Researcher: The target is ferrous iron transport protein A from Propionibacteriaceae, and the binder is a nanobody.

The target sequence is: MDTPLLLTGVHPDHTTARRLASLGLRRGSRIELVQRLAGGGRIVSVAGGRVAVDAAVLRELSAEVAA

The starting nanobody is: QVQLQESGGGLVQAGGSLRLSCAVSGISVSDLDVYWYRQAPGKQRELVAIITTEGMTVYADSAKGRFTISRDNTKNTVYLQMDNLKPEDTAVYYCNADDGYTEYWGQGTQVTVSS

This is the structural model for those sequences.
């Protein structure tokens, strides 16, 4: 999926949300889901870098289509 | 053989609610990125919502705050809960999915919102 996304929800657990923010995954971040991983999860493009994000973390995210 | 079957459309008064279903057969719904699109007469088809294989949800601006996409793996079905419906939501709603290799489409279900 190559649709640019804007994160609107990250994670209800405060500690997890801080860890995601350190990777550039925070409310308001512009991301793309670049590639599915064989064991689950995705490579996510964010802030000019790429981050492997497991399925459990992705499940808690919500987004809207970025303009 | 993979099939998507939409249901739950109909006629509803403005301010009302409908829940659309996309029943999946031939593949586990958890292996799909599932999209809801809509198309009104004379307009381009537009994306409404996405639920990814991981359960991440994405909404178009027109749907945010009023529509909720969800998935029930035990029923192999994706839902679109539509609340506070407006005449502008009148359209044929389509379920679309991909498994990373193949794209699948349902036949569509008509939603008509009267004022």
């Amino acid at each position: 999926m190559d649709t640019p996304l804007l994160l609107t929800g990250v994670h209800p657990d405060h500690t997890t949300a801080r860890r995601l923010a350190s990777l550039g995954l925070r409310r308001g971040s512009r991301i793309e889901l670049v590639q599915r991983l064989a064991g689950g999860g995705r490579i996510v493009s964010v802030a000019g870098g790429r981050v492997a994000v497991d399925a459990a973390v992705l499940r808690e995210l919500s987004a809207e289509v970025a303009a | 053989q993979v099939q998507l079957q939409e249901s739950g459309g109909g006629l509803v008064q403005a301010g009302g609610s409908l829940r659309l279903s996309c029943a999946v057969s031939g593949i586990s719904v958890s292996d799909l990125d599932v999209y809801w699109y809509r198309q009104a007469p004379g307009k381009q088809r537009e994306l409404v919502a996405i639920i990814t294989t991981e359960g991440m949800t994405v909404y178009a601006d027109s749907a945010k705050g009023r529509f909720t996409i969800s998935r029930d793996n035990t029923k192999n079905t994706v839902y679109l809960q539509m609340d506070n419906l407006k005449p502008e939501d009148t359209a044929v709603y389509y379920c679309n999915a991909d498994d990373g290799y193949t794209e699948y489409w349902g036949q569509g279900t008509q939603v008509t919102v009267s004022s």

Where do they meet?

Modeller: At a site made of target strands, a helix and loops. Every structure and change in binding here is predicted, not measured. Numbering runs sequentially along each chain, without an antibody scheme.

Binder Asp33 in CDR1 forms salt bridges with target Arg36 and Arg42, while binder Glu54 pairs with Arg42 and binder Asp98 with Arg36. In CDR2, Met56 and Val58 cover a hydrophobic patch including target Leu5, Leu58 and Leu61, and the neighbouring backbone hydrogen-bonds to target Ala63 and Val65.

Researcher: Call the best design so far the parent sequence. Is phenylalanine in place of binder Asp33 bad news for binding?

Modeller: Yes, very bad news in the prediction, so the swap is dropped. Aspartate bridges both target arginines, which an uncharged ring cannot do. That may explain the loss, though this design has no reliable pose to inspect.

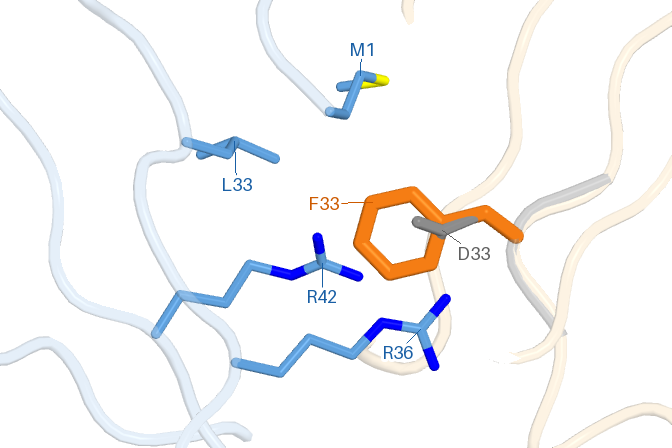
Phenylalanine (orange) in place of binder Asp33 (gray), laid onto the earlier pose, with target Met1, Leu33, Arg36 and Arg42 (blue). Throughout, dashed lines are the polar contacts of just the one model drawn; the text follows the consensus of the predictions, so the two can differ.

Researcher: Is the design with glutamine in place of Tyr59 a downgrade from the parent sequence?

Modeller: No, a predicted upgrade, and it becomes the parent sequence. Both residues make the same backbone hydrogen bonds with target Ala63 and Val65, so the contacts don't explain the gain.

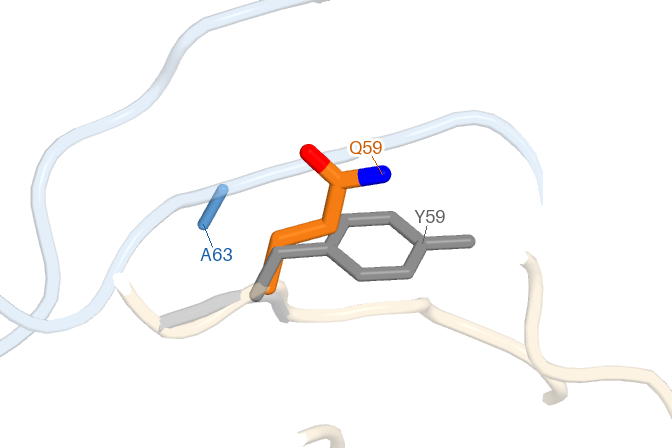
Glutamine in place of binder Tyr59, with target Ala63.

Researcher: How does tyrosine in place of Asp31 look for binding?

Modeller: Unremarkable, with predicted binding about the same, so it isn't adopted. The hydrogen bond to target Arg36 comes from the binder's backbone and survives the swap, which may be why the charge is dispensable.

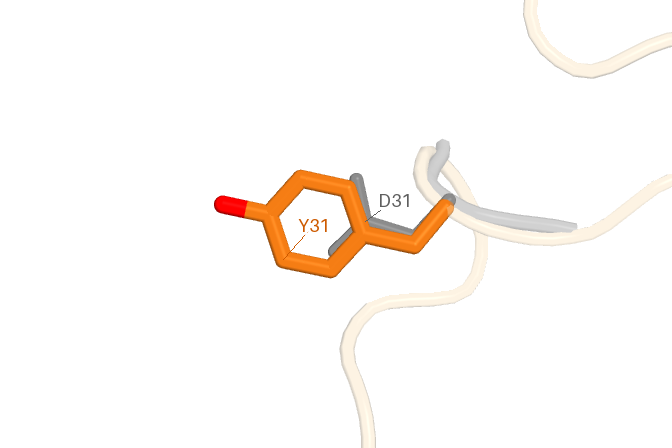
Tyrosine in place of binder Asp31, with no target residue near enough to draw.

Researcher: In which direction do serine in place of Asp33 and arginine in place of Asp99 push binding?

Modeller: Downward, as modelled, and neither is kept. Serine gives up both salt bridges and only grazes target Arg42, while binder Arg99 loses that position's backbone bond to target Arg36. Binder Asp31, Thr53 and Asp98 also lose hydrogen bonds to these arginines. The whole polar network seems to loosen, though the blame can't be divided between the swaps.

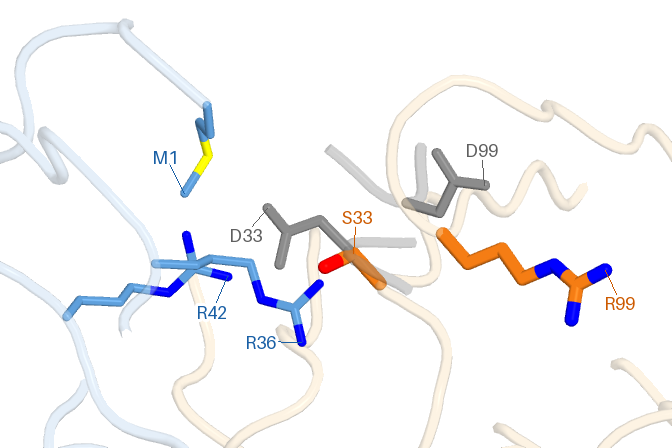
Serine in place of binder Asp33 and arginine in place of Asp99, with target Met1, Arg36 and Arg42.

Researcher: Is leucine in place of Glu54 bad news?

Modeller: Yes, predicted binding falls sharply, and the parent sequence stands. Glutamate forms a salt bridge with target Arg42 and rests against Ala55 and Leu58 in the target helix. The leucine design can't be placed confidently, suggesting that hydrophobic packing is no substitute for the charge.

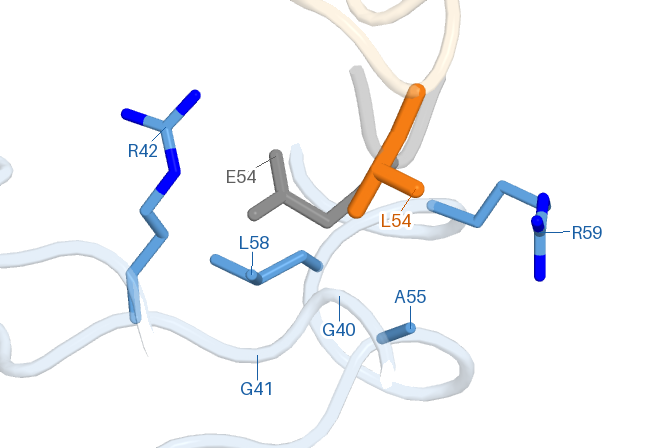
Leucine in place of binder Glu54, with target Arg42, Ala55 and Leu58.

Researcher: Should lysine in place of Asp33, with arginine in place of Tyr35, count as a downgrade?

Modeller: Yes, a large predicted downgrade, so both are discarded. Binder Tyr35 only brushes target Met1, but Asp33 holds two salt bridges. No dependable pose emerges, plausibly because the new positive charges repel the target arginines.

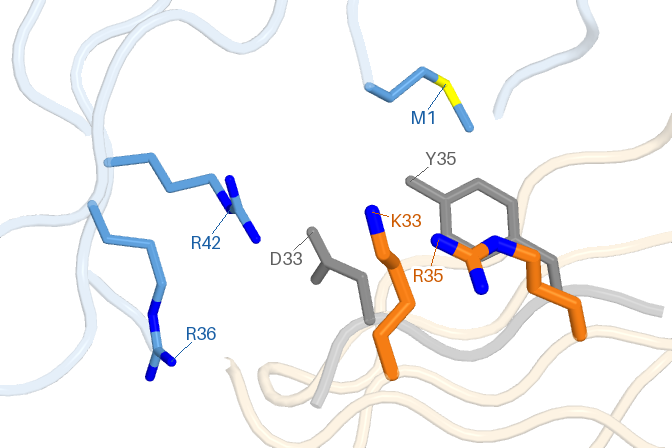
Lysine in place of binder Asp33 and arginine in place of Tyr35, with target Met1, Arg36 and Arg42.

Researcher: How does tryptophan in place of Met56 look?

Modeller: Poor; computed binding deteriorates, and methionine stays. Methionine lies against target Leu58 and Leu61. Tryptophan hydrogen-bonds to their backbones and also reaches target Leu5, Leu33 and Ala63. Despite further gains elsewhere, binder Thr57 and Gln59 lose their backbone bonds to target Ala63. The bulky ring may win its contacts at the expense of strand pairing.

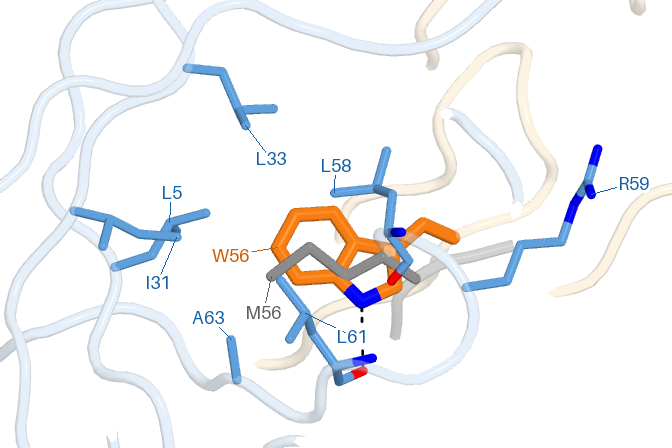
Tryptophan in place of binder Met56, with target Leu5, Leu33, Leu58, Leu61 and Ala63.

Researcher: Which way do alanine in place of Thr53 and leucine in place of Val58 push binding?

Modeller: Steeply downward in the prediction, so neither carries forward. Alanine lacks the hydroxyl of threonine, and the hydrogen bond to target Arg42 disappears. Leucine keeps valine's contacts with target Leu5 and Ala63 but loses Glu64, and binder Asp99 loses its backbone bond to target Arg36. Either swap, or both, could be responsible.

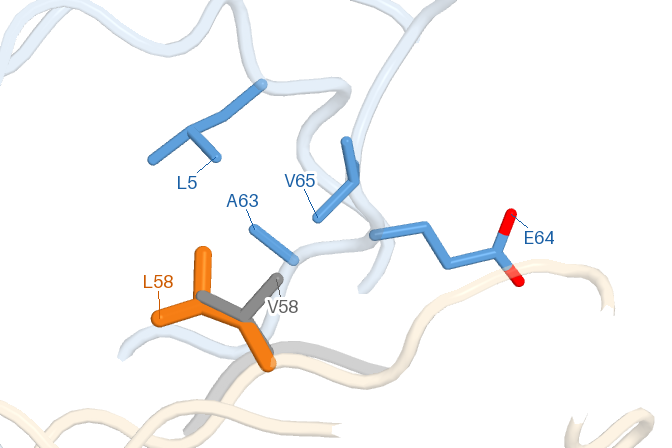
Leucine in place of binder Val58, with target Leu5, Ala63, Glu64 and Val65.

Researcher: Is glycine in place of both Thr52 and Val58 bad news?

Modeller: Yes, expected binding is far worse, and the design is dropped. Binder Thr52 makes only glancing contacts, whereas Val58 sits against target Leu5, Ala63 and Glu64. Two glycines could remove packing and make CDR2 floppier, but there is no trustworthy pose to confirm that.

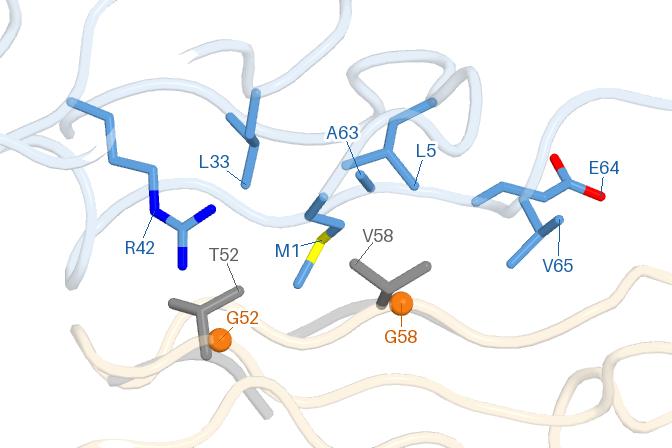
Glycine in place of binder Thr52 and Val58, with target Leu5, Leu33, Arg42 and Ala63.

Researcher: Is lysine in place of Gly55, with serine in place of Asp99, a downgrade?

Modeller: No, essentially a lateral move in predicted binding, leaving the parent sequence unchanged. Lysine, like glycine, only skims target Arg59. Serine retains the backbone bond to target Arg36, and binder Asp98 loses its salt bridge to that arginine without apparent net cost.

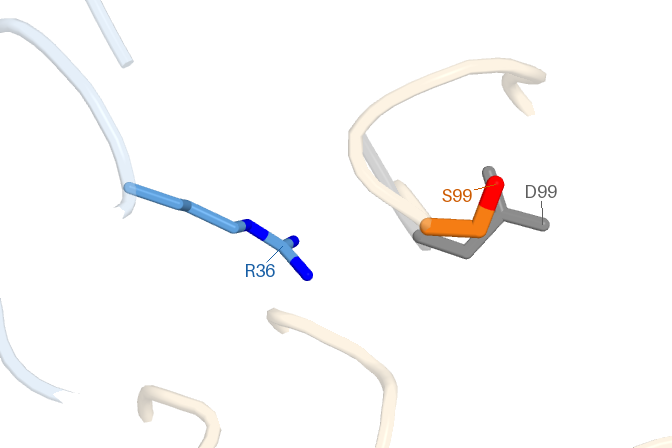
Serine in place of binder Asp99, with target Arg36.

Researcher: How does arginine in place of Asp33 look?

Modeller: Very poor; modelled binding deteriorates greatly, and aspartate remains. The pose is uncertain, but the swap removes the acid that bridges target Arg36 and Arg42 and substitutes a like charge. Every design replacing this aspartate fares worse, which points to a need for negative charge.

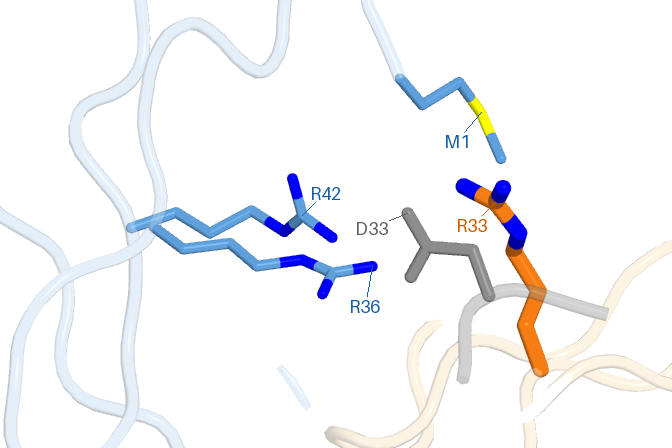
Arginine in place of binder Asp33, with target Met1, Arg36 and Arg42.

Researcher: In which direction do tyrosine in place of Asp31 and proline in place of Thr57 push binding?

Modeller: Upward, by prediction, and both join the parent sequence. Tyrosine keeps the backbone bond to target Arg36. Proline preserves the backbone bond to target Ala63, as its carbonyl can still accept one, and adds packing against target Ser62. Since tyrosine alone makes little difference, proline probably supplies the gain, perhaps also by stiffening CDR2.

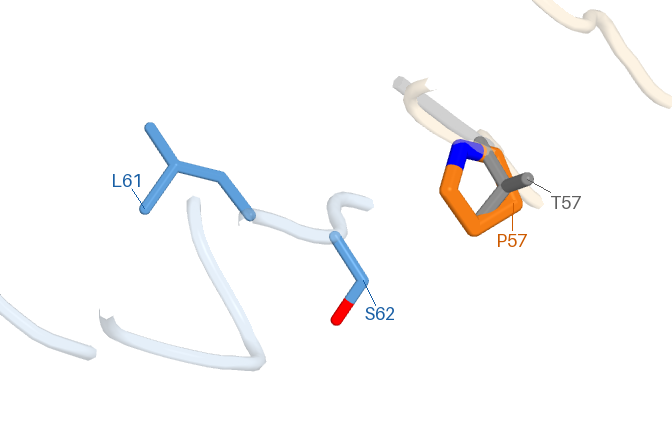
Proline in place of binder Thr57, with target Leu61 and Ser62.

Researcher: Are aspartate in place of Gly55 and histidine in place of Pro57 bad news?

Modeller: Yes, predicted binding weakens, so neither is retained. Aspartate hardly reaches target Arg59, just like glycine, and forms no salt bridge. Histidine keeps the backbone bond to target Ala63 but loses the Ser62 contact. That fits a useful role for proline, though the swaps aren't separated.

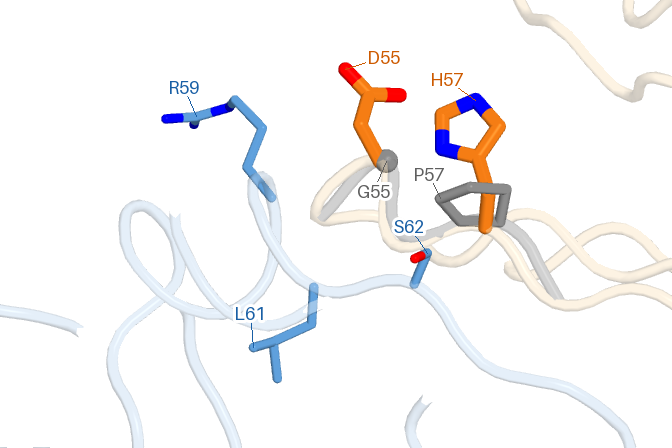
Histidine in place of binder Pro57 and aspartate in place of Gly55, with target Arg59, Leu61 and Ser62.

Researcher: Does leucine in place of Glu54, with aspartate in place of Gly100, amount to a downgrade?

Modeller: Yes, a severe one as computed, and the parent sequence stands. Aspartate gains a salt bridge to target Arg36, which glycine only brushes. Leucine still meets the target helix but loses the bridge to target Arg42, and binder Pro57 loses its hold on target Ser62 and Ala63. A new charge pair elsewhere apparently cannot cover those losses.

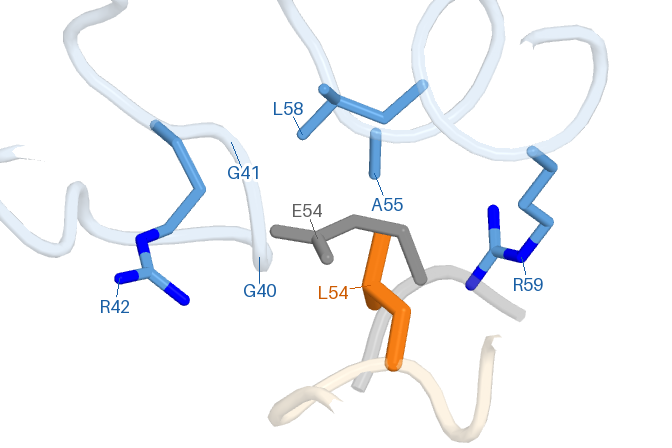
Leucine in place of binder Glu54, with target Gly40, Arg42, Ala55, Leu58 and Arg59.

Researcher: How does isoleucine in place of Met56 look alongside aspartate in place of Gly100?

Modeller: Very poor; predicted binding drops a long way, and both are rejected. Aspartate again bridges to target Arg36, but binder Tyr31 loses its backbone bond there. Isoleucine touches target Leu58 and Leu61 yet misses Leu33, and binder Pro57 comes off target Ser62. Methionine's longer, flexible chain may fit better, although the aspartate could also be harmful.

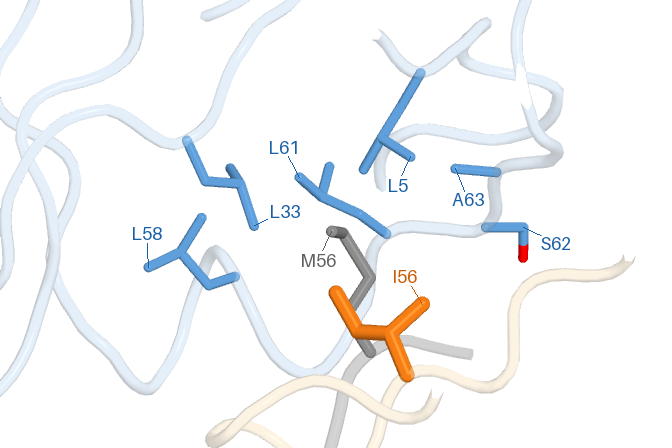
Isoleucine in place of binder Met56, with target Leu33, Leu58 and Leu61.

Researcher: Where do isoleucine in place of Pro57 and leucine in place of Val58 push binding?

Modeller: Far downward, as modelled, so neither stays. Isoleucine loses the packing on target Ser62, and both it and binder Gln59 lack the backbone bonds to target Ala63. Leucine retains target Leu5 and Ala63 but loses Glu64 and Val65. Together they seem to disturb the fit along the target strand.

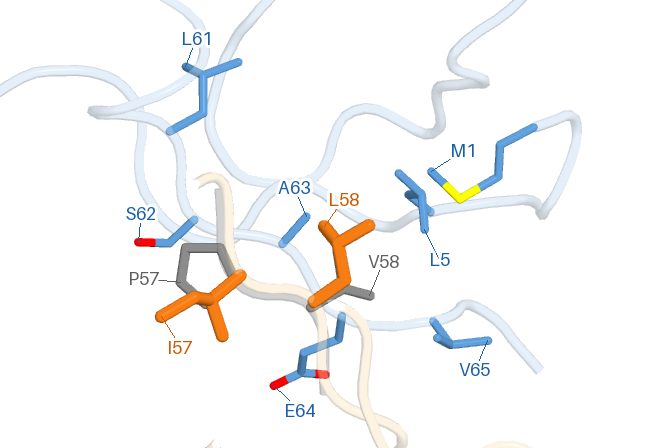
Isoleucine in place of binder Pro57 and leucine in place of Val58, with target Leu5 and Ser62 through Val65.

Researcher: Are arginine in place of Gln59 and serine in place of Asp99 bad news?

Modeller: No, good news for predicted binding, and this becomes the parent sequence. Arginine keeps the backbone bonds to target Ala63 and Val65, and serine keeps the one to target Arg36, while binder Asp98 loses its salt bridge. The new arginine might complement nearby target Glu64, but no added contact explains the gain, and neither swap appears alone.

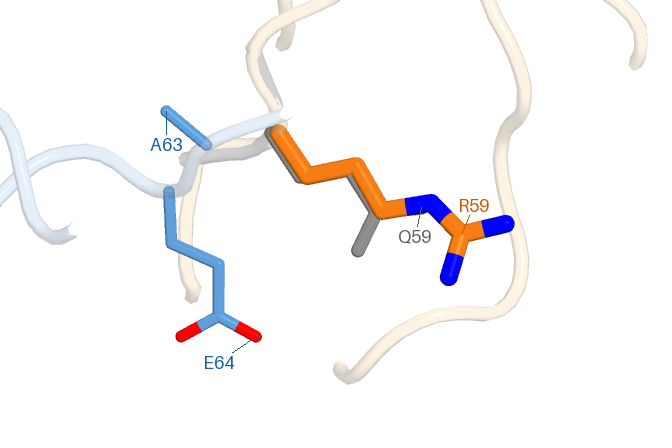
Arginine in place of binder Gln59, with target Ala63 and Glu64.

Researcher: Is phenylalanine in place of Val58, with alanine in place of Gly100, a downgrade?

Modeller: Yes, a large predicted downgrade, and both are dropped. Valine fits against target Leu5 and Ala63 through Val65, while glycine scarcely meets target Arg36. The ring may be too big for valine's space, but with two swaps and no reliable pose, that remains an inference.

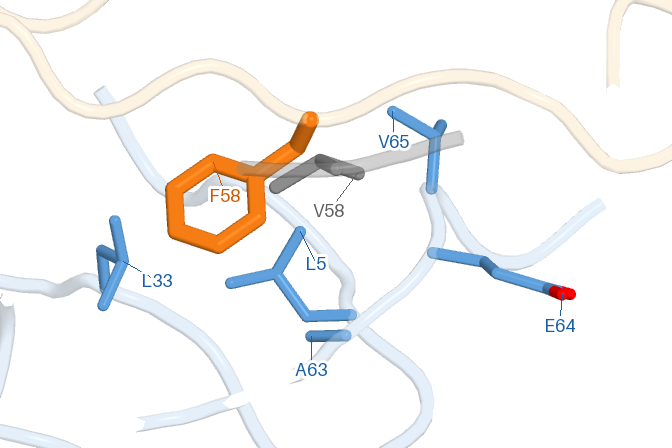
Phenylalanine in place of binder Val58, with target Leu5, Leu33 and Ala63 through Val65.

Researcher: Which design comes out best overall?

Modeller: The one with tyrosine in place of Asp31, proline in place of Thr57, arginine in place of Tyr59 and serine in place of Asp99. It is predicted to bind far better than the start, with a confidently modelled interface.

Its sequence is: QVQLQESGGGLVQAGGSLRLSCAVSGISVSYLDVYWYRQAPGKQRELVAIITTEGMPVRADSAKGRFTISRDNTKNTVYLQMDNLKPEDTAVYYCNADSGYTEYWGQGTQVTVSS

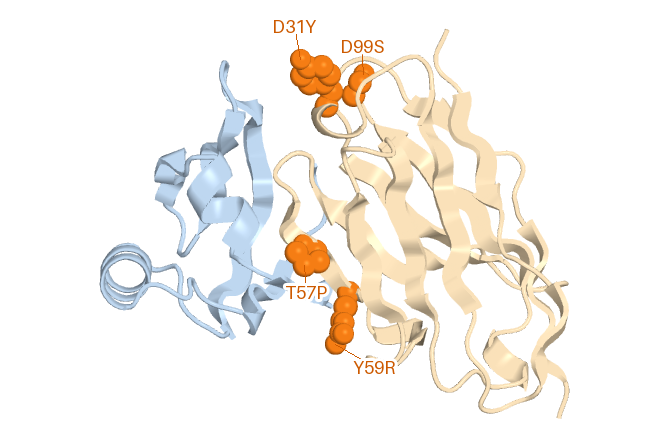
The final complex, with the target pale blue, the binder pale orange and side chains that differ from the start as orange spheres.

Researcher: What does this target want from a binder?

Modeller: The predictions favor acidic side chains at binder positions 33 and 54, facing the target arginines, with Thr53 adding a hydrogen bond. Along the hydrophobic patch and target strand, they favor the binder's flexible Met56, rigid Pro57 and compact Val58, with backbone pairing to target Ala63 and Val65 intact. Binder positions 31, 59 and 99 bond through their backbones and leave more room for variation, with tyrosine, arginine and serine in the best design.

They disfavor neutral or positive residues at binder position 33, leucine at 54, and designs that enlarge or remove the side chain at 58. Extra contacts appear to be a poor trade when they cost the strand pairing or a salt bridge to target Arg42.